# Editing a nanobody against an AraC family regulator

The surface this nanobody covers is mostly helical. It combines a nonpolar patch of isoleucine, leucine, valine and phenylalanine side chains with a scattering of arginines and glutamates, and it belongs to a bacterial transcriptional regulator of the AraC family.

The target: MEGSNTYRIREAIEQIIHHYDKPLRIEELAEVASMSVSSFHRNFKEVTAMSPLQFQKLLRLQEARRLLLSESADAADVAFRIGYERASQFSREYSRMFGSPPRADIKRLKENFHFE

The starting nanobody: QVQLVESGGGLVQAGGSLRLSCAASGNEFGLEVFGWYRQTPGSQRELVATIGEGGPDGAGNTNYVDSVKGRFTISGDNAKNTVYLQMSSLKPEDTAVYYCNLFQINLQRLRLYDYWGQGTQVTVSS

This is the structural model for those sequences.
Amino acid sequence: MEGSNTYRIREAIEQIIHHYDKPLRIEELAEVASMSVSSFHRNFKEVTAMSPLQFQKLLRLQEARRLLLSESADAADVAFRIGYERASQFSREYSRMFGSPPRADIKRLKENFHFE
Amino acid sequence: QVQLVESGGGLVQAGGSLRLSCAASGNEFGLEVFGWYRQTPGSQRELVATIGEGGPDGAGNTNYVDSVKGRFTISGDNAKNTVYLQMSSLKPEDTAVYYCNLFQINLQRLRLYDYWGQGTQVTVSS
Repeated sequence: MEGSNTYRIREAIEQIIHHYDKPLRIEELAEVASMSVSSFHRNFKEVTAMSPLQFQKLLRLQEARRLLLSESADAADVAFRIGYERASQFSREYSRMFGSPPRADIKRLKENFHFE
Repeated sequence: QVQLVESGGGLVQAGGSLRLSCAASGNEFGLEVFGWYRQTPGSQRELVATIGEGGPDGAGNTNYVDSVKGRFTISGDNAKNTVYLQMSSLKPEDTAVYYCNLFQINLQRLRLYDYWGQGTQVTVSS
């Protein structure tokens, strides 16, 4: 494994992956990485180019898109499943990331080919 | 299977420039973070720069270690599935093997996957 700080951050990422639908507990993540909270934030940004919150949001929204494409789940059910408390917040953040609301985005992607 | 192929290394005089390329293939759907690392003999690989997804205007979030800030630029070209490291104002201490790294998050499998290229030599003469 490359450098101890890079490896330690990857350990924290593994924990985020297994709990991506729950609120982040920064103190717990820093402990997993064997770092202070301030060192954890700095090293996480170095390794991922993102804050822990930005990282989780991107993970959640990408997983939501995958679920909407691969399942017949409605957008509100997907939003709650990935950790949003309100479907309206999910729709806004989804639209900001992908350029259109969930239903419109999925309809466009299915009609325009690139999907399996 | 994911493959990363680096190119663009070589011999250059101090003060010169090089552009490294990392062409990726076989990536699956998921969150991806690309990075450039470097290694000198007798040392561990060290991080140089990272580029993640998102960021303003979709260009990707970037980060650099202090020793290369202002001299190196990491960027991506999604159409070519390629990441670049533009290196300027090169110094002899930048001499190293440069490795492209990709780590990819797959939430369906609950796994982090870590991929490395074979490396490309950069030699900066004084």

Residues are numbered sequentially along each chain, with no antibody numbering scheme. All structures and binding outcomes here come from computer prediction, not measurement. Every edit is made to the binder, and each design is compared with the template, the best design so far.

## L107F and Q108E

In CDR3, L107 lies against the target's I17, Y20, L59 and E63, while Q108 touches its R66. The edited variant is predicted to bind less tightly than the template, so both edits are dropped.

F107 reaches the target's L59 and Q62 but not I17 or Y20, and E108 forms no salt bridge with R66. The ring may fit poorly, though either edit could be responsible.

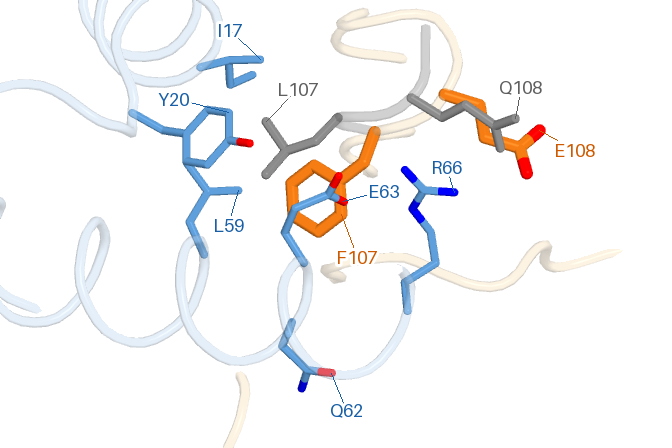
L107F and Q108E near the target's I17, Y20, L59, Q62, E63 and R66, with old side chains gray, new ones orange and target residues blue. The close-ups each come from a single predicted structure, whose polar contacts are dashed; the text goes by what most predictions agree on, which may be fewer bonds.

## L107P

The same leucine, spanning the target's I17, Y20, L59 and E63, now becomes proline. The variant loses predicted affinity and is set aside.

P107 keeps L59 and E63 but gives up the target's I17 and Y20. That loss may outweigh new contacts between the binder's P56 and the target's R96 and M97.

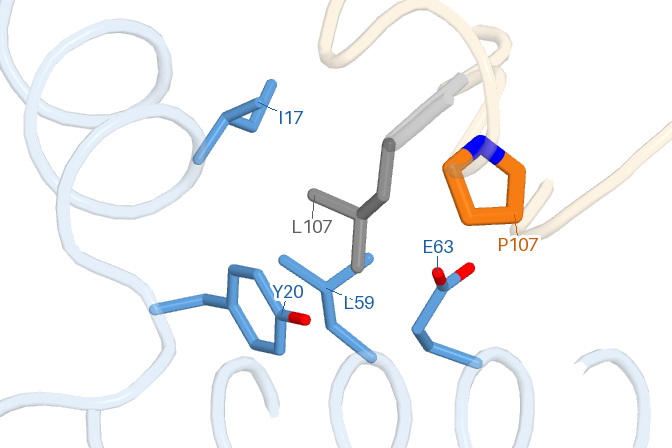
L107P beside the target's I17, Y20, L59 and E63.

## F29L, T50R, F103N and L110M

The binder's F29 touches the target's R66, and its T50 hydrogen-bonds to the backbone of target E46. F103 covers the target's I13 and V47, and L110 its I17 and H18. Once these edits are introduced, the modelled interaction weakens sharply, and none is kept.

L29 and M110 still meet the target, but N103 has no lasting contact, and R50 bonds to the backbone of target V47 instead. Polar side chains at 50 and 103 that fit their surroundings poorly are plausible causes, though neither is isolated.

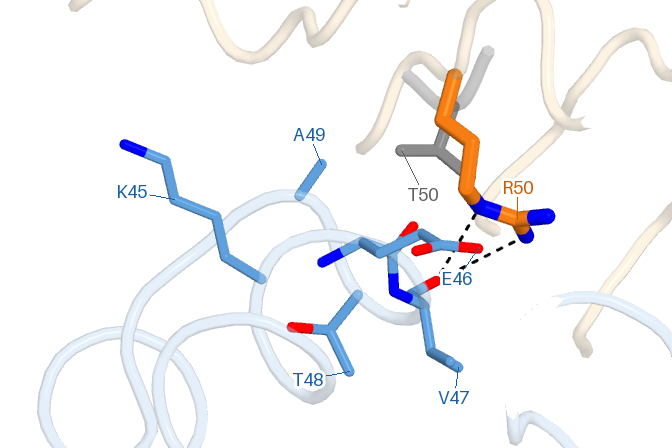
T50R beside the target's K45, E46, V47, T48 and A49.

## Q108S

The binder's Q108 rests against the target's R66. Given serine here, predicted binding stays about level, and the template stands.

S108 only grazes R66, and the binder's F29 loses that arginine too. These contacts appear to contribute little.

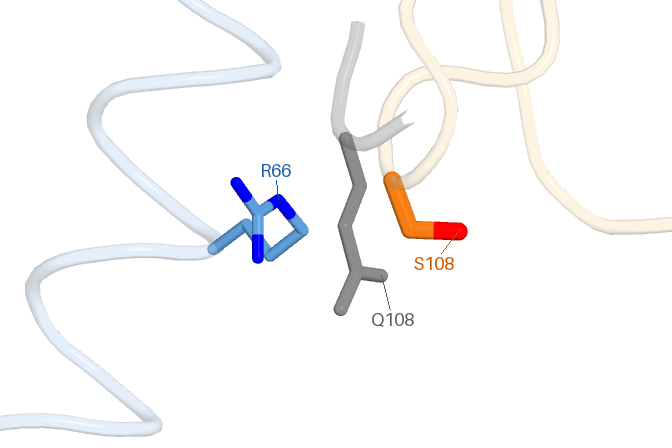
Q108S near the target's R66.

## F103Y

The ring of F103 sits on the target's I13 and V47. The model estimates that adding a hydroxyl leaves binding about the same, so phenylalanine stays.

Y103 keeps both partners and adds the target's R10, while the binder's L31 loses a backbone hydrogen bond to target Q62. The small changes may cancel.

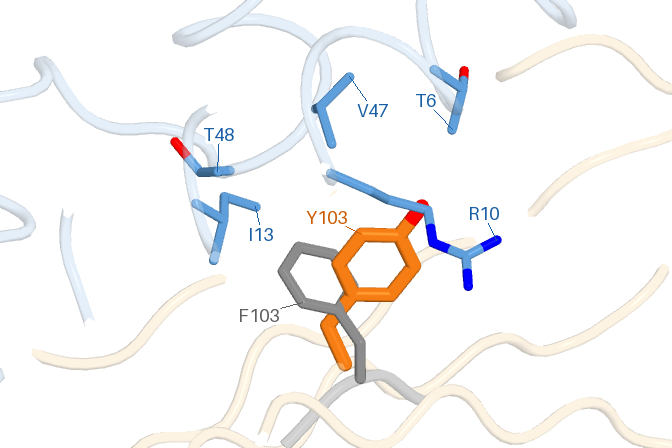
F103Y among the target's T6, R10, I13, V47 and T48.

## L31V, V33I, Q108S and L110R

In CDR1, L31 contacts the target's F55, L58, L59 and Q62, and V33 its T48. In CDR3, Q108 meets the target's R66, and L110 its I17 and H18. The predicted interaction benefits, and this design becomes the template.

V31 lets go of the target's F55, which the larger I33 picks up. R110 hydrogen-bonds to the backbone of target H18, and S108 has no stable partner. Serine was neutral alone, so the CDR1 repacking or the new hydrogen bonding is the likelier source of the gain.

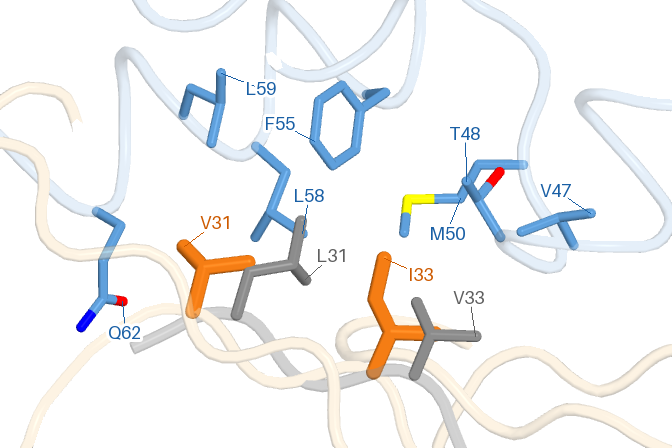
L31V and V33I by the target's V47, T48, M50, F55, L58, L59 and Q62.

## F29Y

In this template, the binder's F29 lies against the target's Q62, L69 and F115. The tyrosine variant is predicted to bind about as tightly and is not adopted.

Y29 merely brushes the target's Q62 and R65, suggesting that the old ring's contacts matter little.

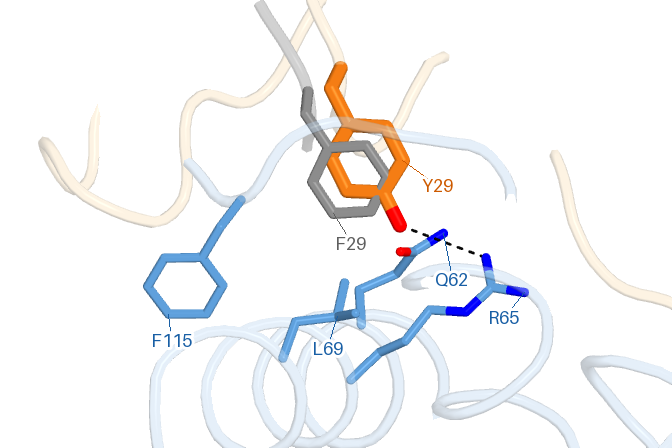
F29Y near the target's Q62, R65, L69 and F115.

## T50W

The binder's T50, in CDR2, bonds to the backbone of target E46 and nestles against V47, T48 and A49. The tryptophan variant loses a great deal of predicted affinity and is discarded.

The model cannot place this binder with confidence. Tryptophan lacks threonine's hydroxyl and is probably too bulky for such close quarters.

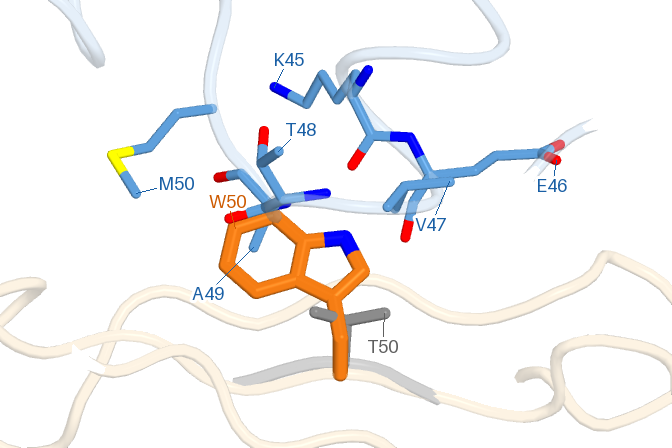
T50W, laid onto the template's pose, with the target's K45, E46, V47, T48, A49 and M50.

## F103L

F103 currently touches the target's T6, I13 and V47. With leucine in its place, the modelled interaction strengthens, giving a new template.

L103 only skims the target's I13 and V47, while the binder's R110 gains target Y20. The contacts do not readily explain the gain; perhaps a smaller nonpolar side chain lets CDR3 settle better.

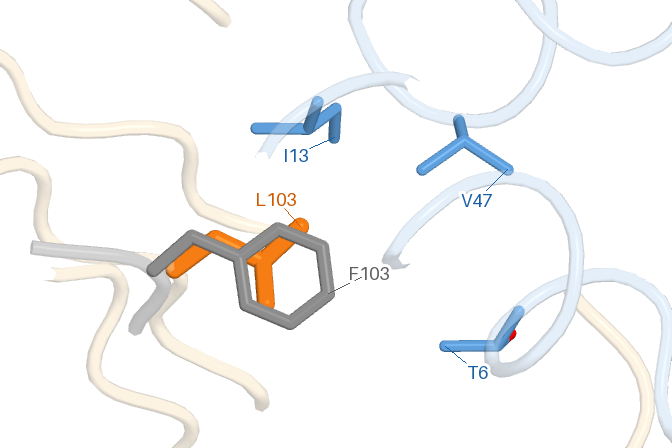
F103L beside the target's T6, I13 and V47.

## I33E, G52M, I105G and L112Q

I33 contacts the target's T48, M50 and F55, and G52 sits lightly against its T48, A49 and M50. I105 covers the target's I17, F55 and L59, and L112 its R10, I13 and E14. Given these edits, predicted binding drops steeply, and the template is retained.

No reliable placement emerges. The edits strip away nonpolar side chains and add bulk where glycine approached the target. Any of them could contribute.

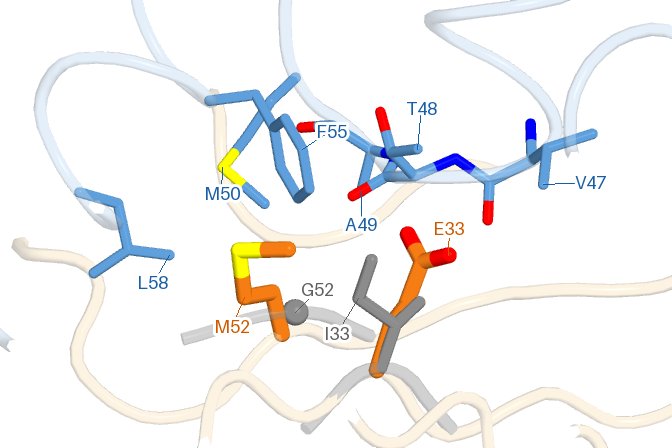
I33E and G52M, laid onto the template's pose, with the target's V47, T48, A49, M50, F55 and L58.

## R111K

The binder's R111 makes only glancing contact with the target's I17. The model estimates little change in binding with lysine, so arginine stays.

K111 keeps the charge and the faint contact, consistent with a peripheral position.

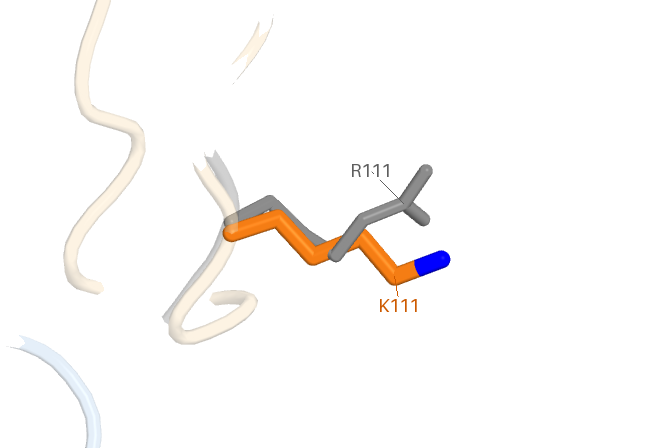
R111K, with no target residue close enough to be drawn.

## E53L, P56Y, L107P and R111K

E53 touches the target's L58 and hydrogen-bonds to its Q62, while P56 has no regular partner. L107 meets the target's Y20, L59 and E63, and R111 grazes its I17. The predicted interaction is essentially unaffected, and these edits are not kept.

L53 loses its partners, and P107 retains only target E63. However, Y56 reaches the target's M97, S108 bonds to its E63 and R66, and R110 forms a salt bridge with its D21. These gains may explain why proline, costly alone in the starting design, is tolerated here.

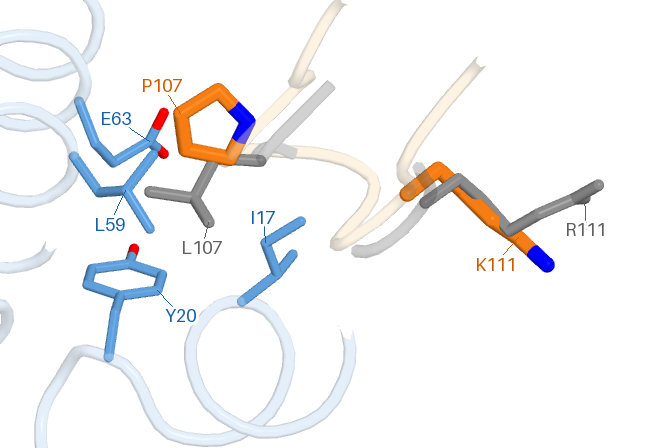
L107P and R111K with the target's I17, Y20, L59 and E63.

## R110K

The binder's R110 bonds to the backbone of target H18 and leans on H18 and Y20. The lysine variant is expected to bind about as tightly, leaving the template unchanged.

K110 loses target Y20 but still touches H18, hydrogen-bonding through its own backbone. Either long, positive side chain seems to serve.

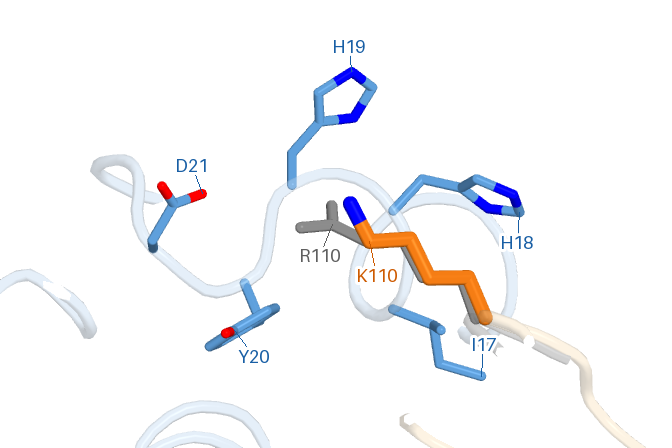
R110K near the target's I17, H18, H19, Y20 and D21.

## S108L and D114F

S108 and D114 only lightly touch the target's R66 and R10, respectively. The variant loses predicted affinity and is dropped.

L108 remains marginal, while F114 spreads over the target's E2, T6 and R10. Elsewhere, the binder's T50 loses target T48 and A49. That disturbance, or removing a negative charge near target R10, may outweigh the ring's new contacts.

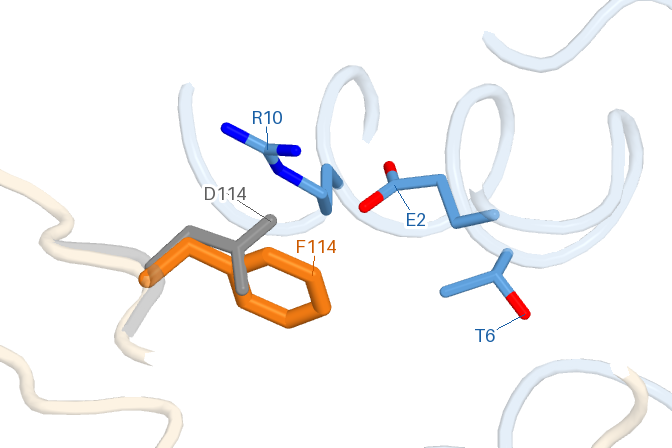
D114F beside the target's E2, T6 and R10.

## G54R and L107V

G54, in CDR2, has no consistent target contact, and L107 touches the target's Y20, L59 and E63. Once both edits are introduced, the modelled interaction strengthens, and this becomes the template.

R54 finds no steady partner, and V107 keeps all of leucine's. Nearby, R110 gains a salt bridge with target D21, and L112 reaches target I17. Valine may let the loop sit closer, although an indirect effect of R54 cannot be excluded.

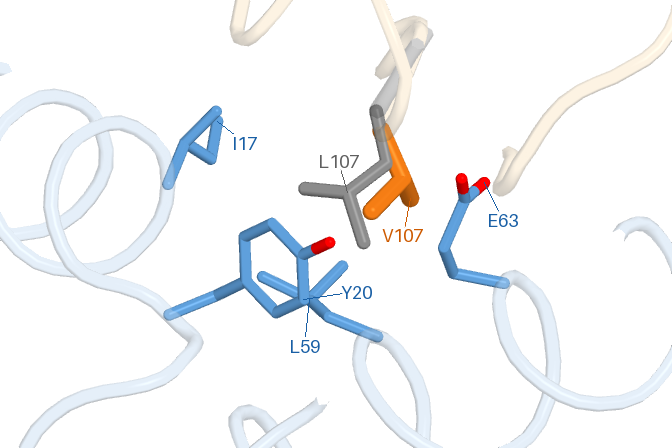
L107V beside the target's I17, Y20, L59 and E63.

## T50V, I105H, S108R and L112D

The binder's T50 holds the backbone of target E46, and I105 covers the target's I17, F55 and L59. S108 touches the target's R66, and L112 its I13, E14 and I17. Given these edits, predicted binding falls a long way, so none is carried forward.

V50 cannot make threonine's hydrogen bond, H105 loses target L59, and R108 puts a positive charge beside target R66. D112 abandons leucine's contacts and only skims target R10. Each is a plausible cost, but their shares are unknown.

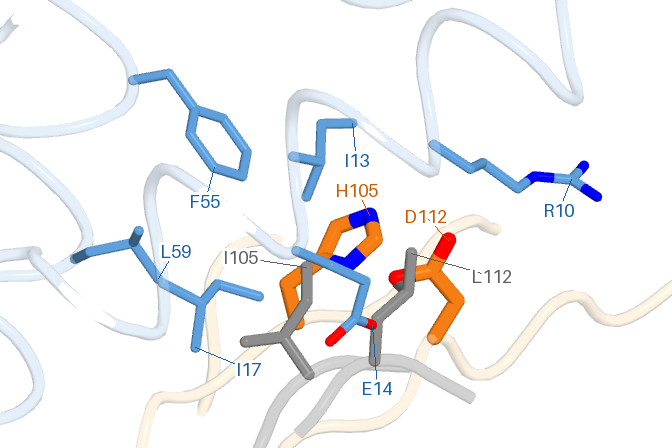
I105H and L112D among the target's R10, I13, E14, I17, F55 and L59.

## The best design

The best design carries L31V, V33I, G54R, F103L, L107V, Q108S and L110R. It is predicted to bind far better than the starting nanobody, with a confidently modelled interface.

Its sequence: QVQLVESGGGLVQAGGSLRLSCAASGNEFGVEIFGWYRQTPGSQRELVATIGERGPDGAGNTNYVDSVKGRFTISGDNAKNTVYLQMSSLKPEDTAVYYCNLLQINVSRRRLYDYWGQGTQVTVSS

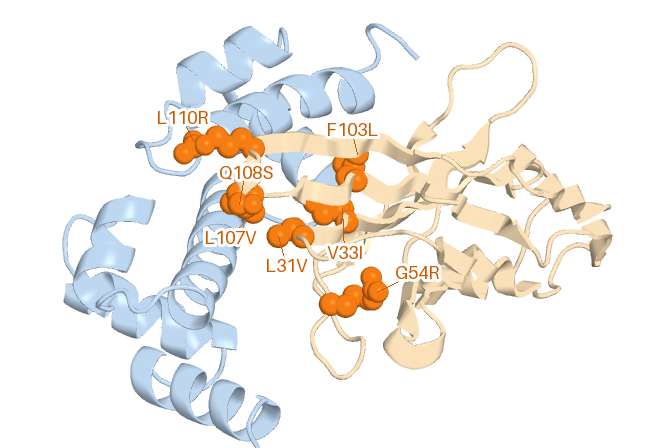
The final complex, with the target pale blue, the binder pale orange and side chains that differ from the start as orange spheres.

## What this target wants from a binder

The predictions favor modest aliphatic side chains over the target's nonpolar patch. On the binder, V31 and I33 cover the target's F55, L58 and L59 between them, while I105, V107 and L112 cover its I13, I17, Y20 and L59. Support for these choices comes mostly from grouped edits. At binder position 103, leucine alone improves on phenylalanine.

Around that patch, the predictions favor well-placed polar groups. Binder position 50 suits a small threonine that bonds to the backbone of target E46, and every design replacing it fares far worse. Position 110 suits arginine or lysine beside the target's H18. The binder's N101 and D114 pair with target R10 in the best design, while positions 29 and 111 tolerate conservative swaps.

The computed results argue against bulk at binder position 50. More tentatively, they argue against polar residues at 33, 103, 105 and 112, glycine at 105, an aromatic ring at 107 or 114, and a positive charge at 108 facing the target's R66.